Engineer: The target is an Immunity protein 35 domain-containing protein from Pedobacter, possibly a single domain of it.

Target sequence: MRQLDLVTEELEAYLNEKYKYVDDSLVVLSDDTIDRGQYWLFFYINRKYLETNDLSDIIVGNAPIIINKLTGEKHTTGTVYSIEYYMNEYEKKLMR

Starting antibody Fv, numbered sequentially along each chain: VH: EVQLQQSGPDLVKPGASVKISCKTSGYLFNLIVIHWVKQSHGKSLEWIGGIYVLDDTTSYNQKFKDKATMTVDKSSSTGYMELRSLTSEDSAVYYCTRARSWKGMPGIMKYWGQGTLVTVSS VL: DIQMTQTTSSLSASLGDRVTITCSASQGIGTYLNWYQQKPDGTVKLLIYYANALQSGVPSRFSGSGSGTDYSLTISNLEPEDIATYYCQQGRSYPLTFGGGTKLEIK

Analyst: All the structures and binding effects we discuss are computed predictions, not experimental measurements.

Engineer: What happens with heavy N30T/K103P, in CDR-H1 and CDR-H3?

Analyst: That variant comes out behind the starting design in the prediction. Heavy Asn30 originally hydrogen-bonds to target Asn53, and heavy Lys103 to the backbone of target Val80. Threonine has less reach than asparagine, and proline has no hydrogen-bond donor, so either could cost a bond. The variant's pose is uncertain, and neither substitution can be blamed alone.

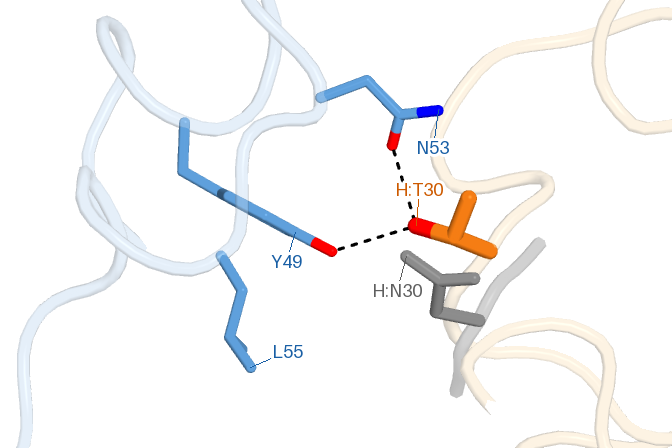
Heavy N30T near target Tyr49, Asn53 and Leu55, with the old side chain gray, the new one orange and target residues blue. The close-ups each come from a single predicted structure, whose polar contacts are dashed; the discussion ignores those that don't recur across predictions.

Engineer: And light Y49K, in the framework beside CDR-L2?

Analyst: In the prediction it comes out behind. Light Tyr49 rests against target Ile34 and hydrogen-bonds to the backbone of target Asp35. The lysine variant has no reliable placement, but a flexible, charged chain is probably a poorer cover for isoleucine than an aromatic ring.

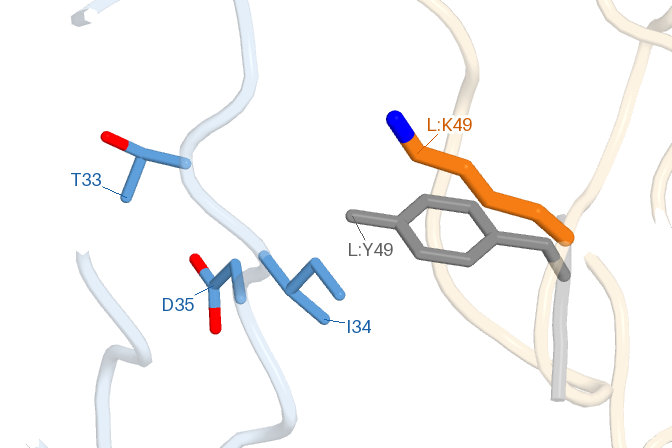
Light Y49K with target Thr33, Ile34 and Asp35.

Engineer: What about heavy N30D by itself?

Analyst: It also comes out behind in the prediction, so the starting design remains the current lead. Aspartate keeps the shape of asparagine but trades its amide donor for a negative charge. That could disrupt the bond to target Asn53 and suit this acidic target poorly, though the new geometry is too uncertain to tell.

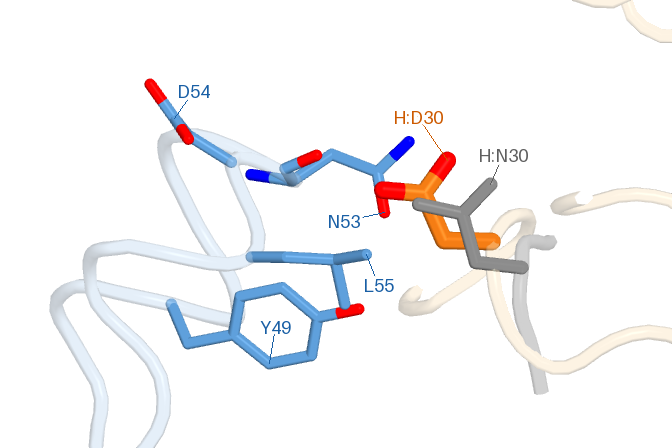
Heavy N30D laid onto the earlier design's pose, with target Tyr49, Asn53, Asp54 and Leu55.

Engineer: How does light Y50E/N52Y do in CDR-L2?

Analyst: The pair comes out far behind in the prediction. In the current lead, light Tyr50 lies against target Ile34, Glu84 and Met87, hydrogen-bonds to Glu84, and bonds through its backbone to target Arg36. Light Asn52 also bonds to Arg36. No dependable pose emerges for the variant. Plausibly, glutamate removes hydrophobic cover and repels Glu84, while tyrosine at 52 may be too bulky, but their effects cannot be separated.

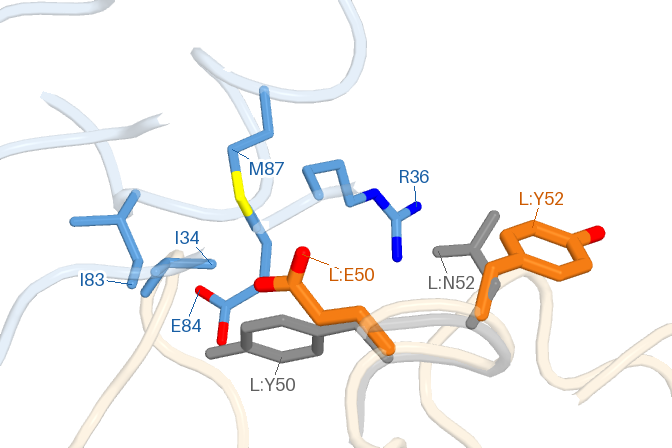
Light Y50E/N52Y laid onto the earlier design's pose, with target Ile34, Arg36, Ile83, Glu84 and Met87.

Engineer: What does heavy K103Y do?

Analyst: Tyrosine comes out behind lysine in the prediction, with the pose unresolved. Heavy Lys103 has a slender chain and a charged tip well suited to bonding with the backbone of target Val80. I infer that a stiff ring cannot reproduce that reach, which would also fit the earlier proline.

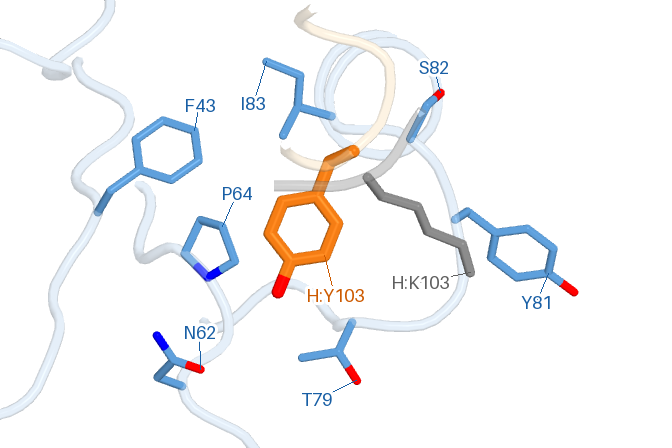
Heavy K103Y among target residues including Phe43, Thr79, Tyr81, Ser82 and Ile83.

Engineer: And heavy L28F, in CDR-H1?

Analyst: This one comes out behind the current lead in the prediction. Heavy Leu28 nestles against target Leu29, Tyr49 and Leu50. Phenylalanine is hydrophobic too, so its larger, flatter shape may be the difficulty, though there is no trustworthy pose to show a clash.

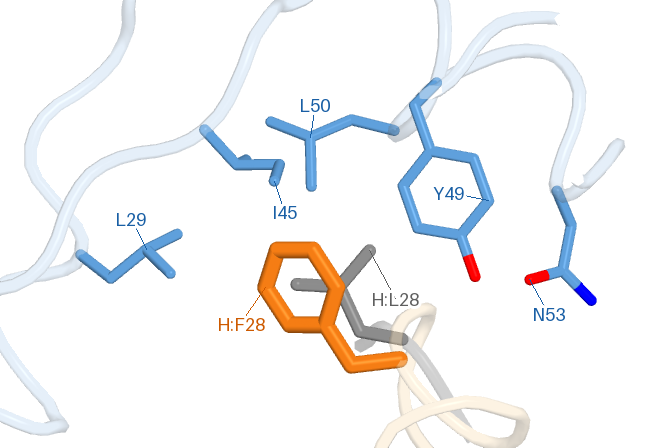
Heavy L28F with target Leu29, Ile45, Tyr49, Leu50 and Asn53.

Engineer: What about heavy L54V/light A53H, in the second CDR of each chain?

Analyst: Together they come out behind in the prediction. Heavy Leu54 leans on target Leu55, while light Ala53 only grazes target Asp35 and Arg36. Valine might fall short of the leucine, or histidine might crowd the target loop. The variant's placement is unclear, and either could be responsible.

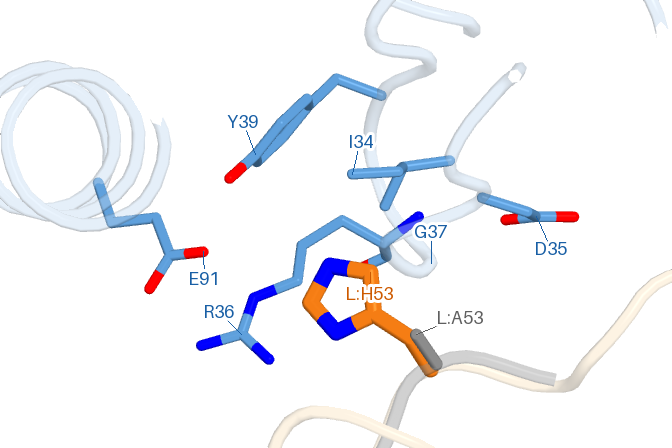
Light A53H laid onto the earlier design's pose, near target Ile34, Asp35, Arg36 and Gly37.

Engineer: How does light N52S fare?

Analyst: Serine comes out ahead in the prediction, and this variant becomes the current lead. Light Asn52 hydrogen-bonds to target Arg36, and Ser52 does the same. A compact hydroxyl may accept that bond more easily, but the contacts themselves do not explain the gain.

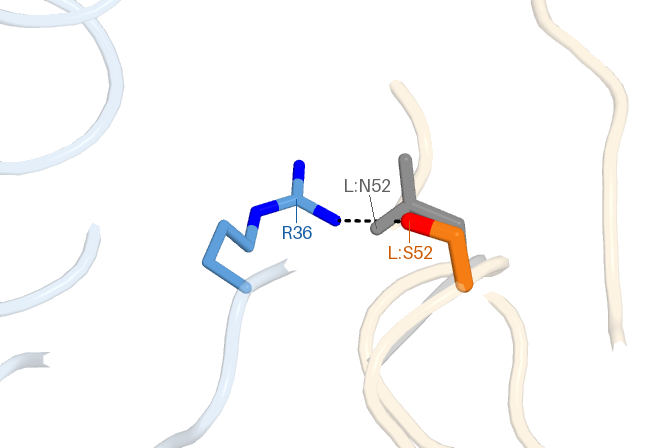
Light N52S with target Arg36.

Engineer: What about adding heavy P106E/light A51V, in CDR-H3 and CDR-L2?

Analyst: The combination comes out ahead in the prediction, so both substitutions join N52S in the current lead. Neither position holds a steady target contact before or after, but their neighbors change. Heavy Trp102 gains contact with target Asp32, heavy Met105 settles against target Phe43, and heavy Lys103 forms a backbone-to-backbone hydrogen bond with target Ile83. Meanwhile, light Tyr50 loses its bond and packing with target Glu84.

The benefit seems indirect, perhaps from a better-seated CDR-H3. Replacing proline does free the backbone, but neither substitution can take the credit alone.

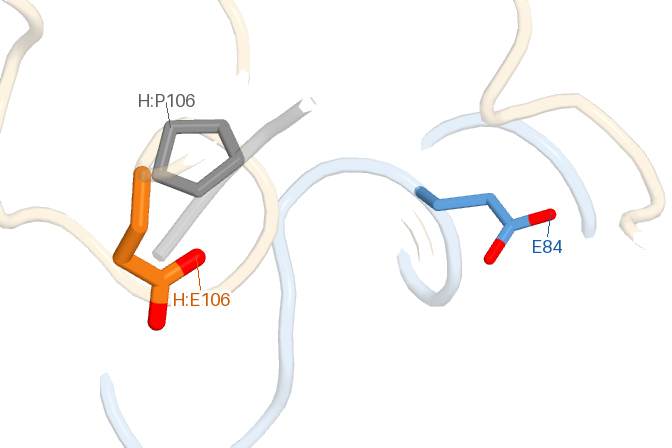
Heavy P106E with target Glu84.

Engineer: What does heavy L28P do on that background?

Analyst: It comes out about level in the prediction and is not carried forward. Proline retains contact with target Leu50 but gives up target Leu29 and Tyr49. Heavy Tyr27 moves from Leu50 to target Asp31 and Asp32, hydrogen-bonding to the latter. Heavy Asn30 loses its packing with target Leu55, and heavy Trp102 with target Leu29. The new contacts may offset the losses, so position 28 seems to tolerate a smaller side chain better than a larger one.

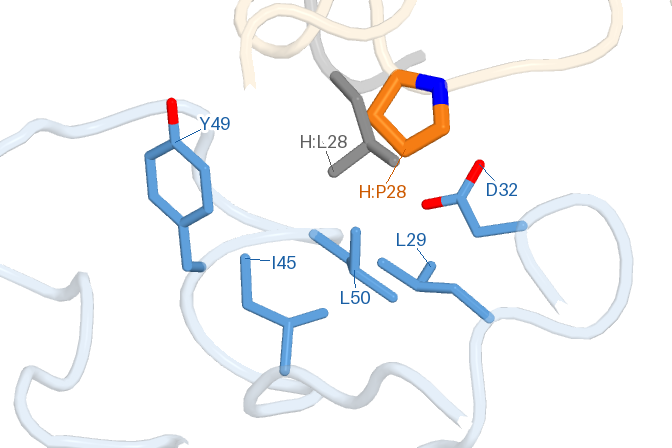
Heavy L28P with target Leu29, Asp32, Ile45, Tyr49 and Leu50.

Engineer: And heavy N30L/Y111I, in CDR-H1 and CDR-H3?

Analyst: In the prediction, that variant comes out behind. In the current lead, heavy Asn30 hydrogen-bonds to target Tyr49 and rests against target Leu55, whereas leucine only brushes target Tyr49 and Asn53. Heavy Tyr111 bonds to target Asp31, whereas isoleucine makes no lasting contact. Heavy Lys110 also loses its bond to the Asp31 backbone and its salt bridge with target Asp32, although heavy Tyr27 picks up target Leu29. The lost polar contacts probably explain the result, with each substitution's share unknown.

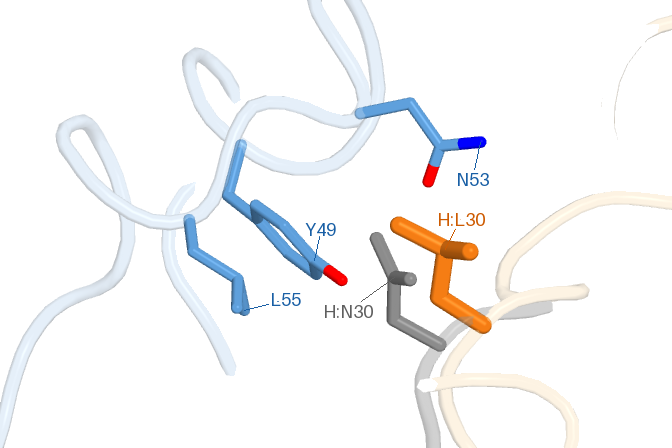
Heavy N30L with target Tyr49, Asn53 and Leu55.

Engineer: What happens with light Y50Q?

Analyst: Glutamine comes out far behind in the prediction. The backbone bond to target Arg36 survives, but the tyrosine ring's packing against target Ile34 and Met87 disappears. New contacts elsewhere fail to compensate: heavy Asn30 with the target Asn53 backbone, heavy Leu31 with target Tyr49, and heavy Met105 with target Ile34. Since glutamine is neutral, this suggests that losing the ring is costly even without the charge of the earlier glutamate.

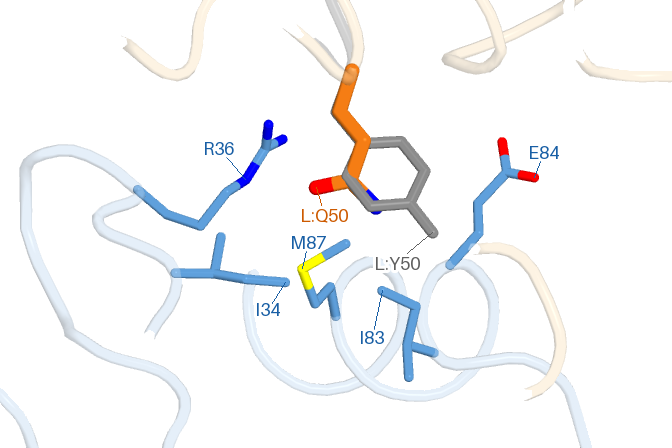
Light Y50Q with target Ile34, Arg36, Ile83, Glu84 and Met87.

Engineer: And the combination heavy W102R/light Y50Q?

Analyst: It too comes out far behind the current lead in the prediction, with no credible pose. Besides removing the light Tyr50 ring, it replaces heavy Trp102, which lies against target Leu29, Asp32 and Phe43. Arginine could pair with the aspartate but would probably suit the hydrophobic residues less well. Y50Q already carries a large penalty, so the effect of W102R remains unknown.

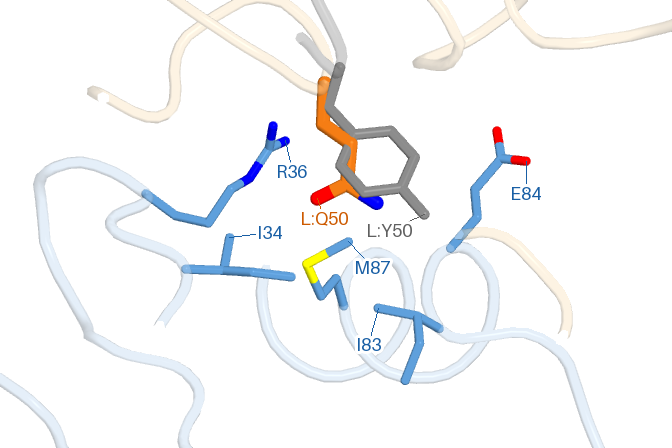
Light Y50Q in the paired variant, with target Ile34, Arg36, Ile83, Glu84 and Met87.

Engineer: How about heavy M105W, in CDR-H3?

Analyst: Tryptophan comes out far behind methionine in the prediction. It keeps the contacts with target Phe43 and Ile83 and spreads onto target Asp32 and Ile34, while heavy Trp102 loses Asp32. The rigid ring may crowd its neighbor or shield the aspartate from water, where flexible methionine can adapt. Touching more of the target does not ensure a better fit.

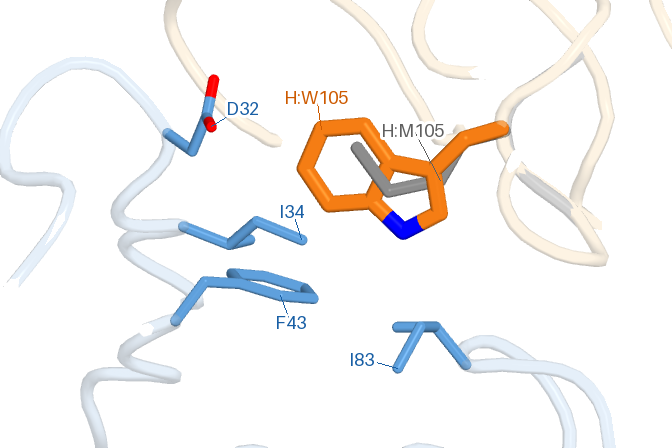
Heavy M105W with target Asp32, Ile34, Phe43 and Ile83.

Engineer: What does light A53S do?

Analyst: This variant comes out ahead in the prediction and becomes the current lead. Light Ala53 makes only glancing contact with target Ile34 and Asp35. Serine hydrogen-bonds to the Asp35 backbone and to target Arg36. Light Ser52 also regains its bond to Arg36, which was no longer steady in the preceding lead. The hydroxyl likely helps by adding polar contacts with very little bulk, unlike the earlier histidine.

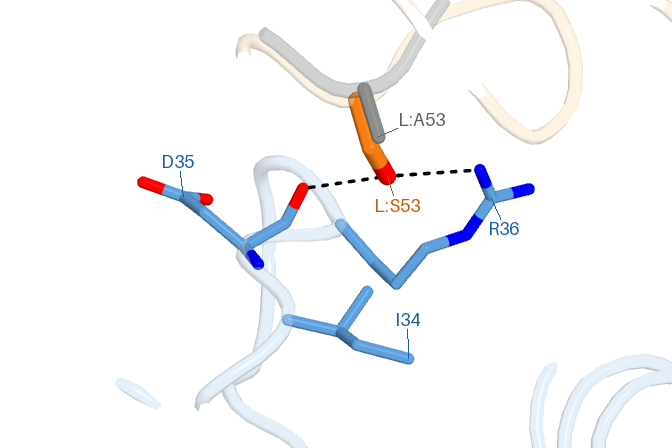
Light A53S with target Ile34, Asp35 and Arg36.

Engineer: Which design is best overall?

Analyst: The one carrying heavy P106E and light A51V/N52S/A53S. It comes out far ahead of the starting design in the prediction, with a confidently modelled interface.

Final sequences: VH: EVQLQQSGPDLVKPGASVKISCKTSGYLFNLIVIHWVKQSHGKSLEWIGGIYVLDDTTSYNQKFKDKATMTVDKSSSTGYMELRSLTSEDSAVYYCTRARSWKGMEGIMKYWGQGTLVTVSS VL: DIQMTQTTSSLSASLGDRVTITCSASQGIGTYLNWYQQKPDGTVKLLIYYVSSLQSGVPSRFSGSGSGTDYSLTISNLEPEDIATYYCQQGRSYPLTFGGGTKLEIK

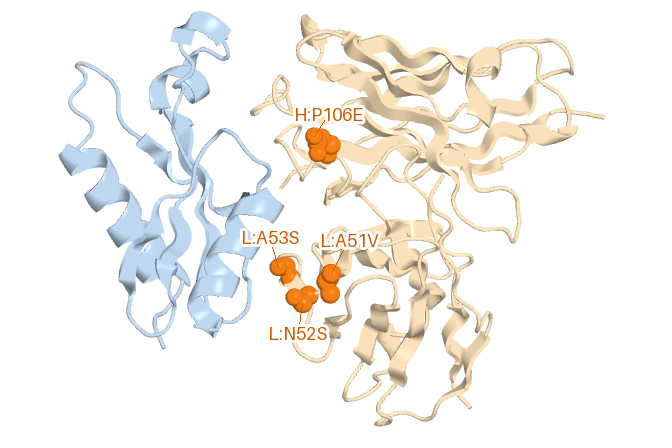
The whole final complex, with the target pale blue, the binder pale orange and side chains that differ from the start shown as orange spheres.

Engineer: So what does this target want from a binder?

Analyst: The predictions favor aromatic cover from light Tyr49 and Tyr50 over target Ile34, with Tyr50 also reaching target Met87. Beside them, small hydroxyl side chains at light 52 and 53 suit target Arg36 and the Asp35 backbone.

In CDR-H3, they favor flexible, hydrophobic heavy Met105 against target Phe43 and Ile83, and long, basic heavy Lys103 along target Val80 to Ile83. Heavy Glu106 and light Val51 appear to help indirectly, as a pair. The best model also sets heavy Trp102 against target Leu29 and Phe43, and meets target Asp31 and Asp32 with basic heavy Arg100 and Lys110 and the hydroxyl of heavy Tyr111, though no variant isolates those positions.

Around target Tyr49, Leu50 and Leu55, the predictions favor a modest-sized nonpolar residue at heavy 28 and a neutral amide at heavy 30, flanked by heavy Tyr27 and Leu54. They argue against replacing either of those light-chain tyrosines with a charged or polar chain, putting an acid at heavy 30, or introducing bulky rings at heavy 28, 103 or 105.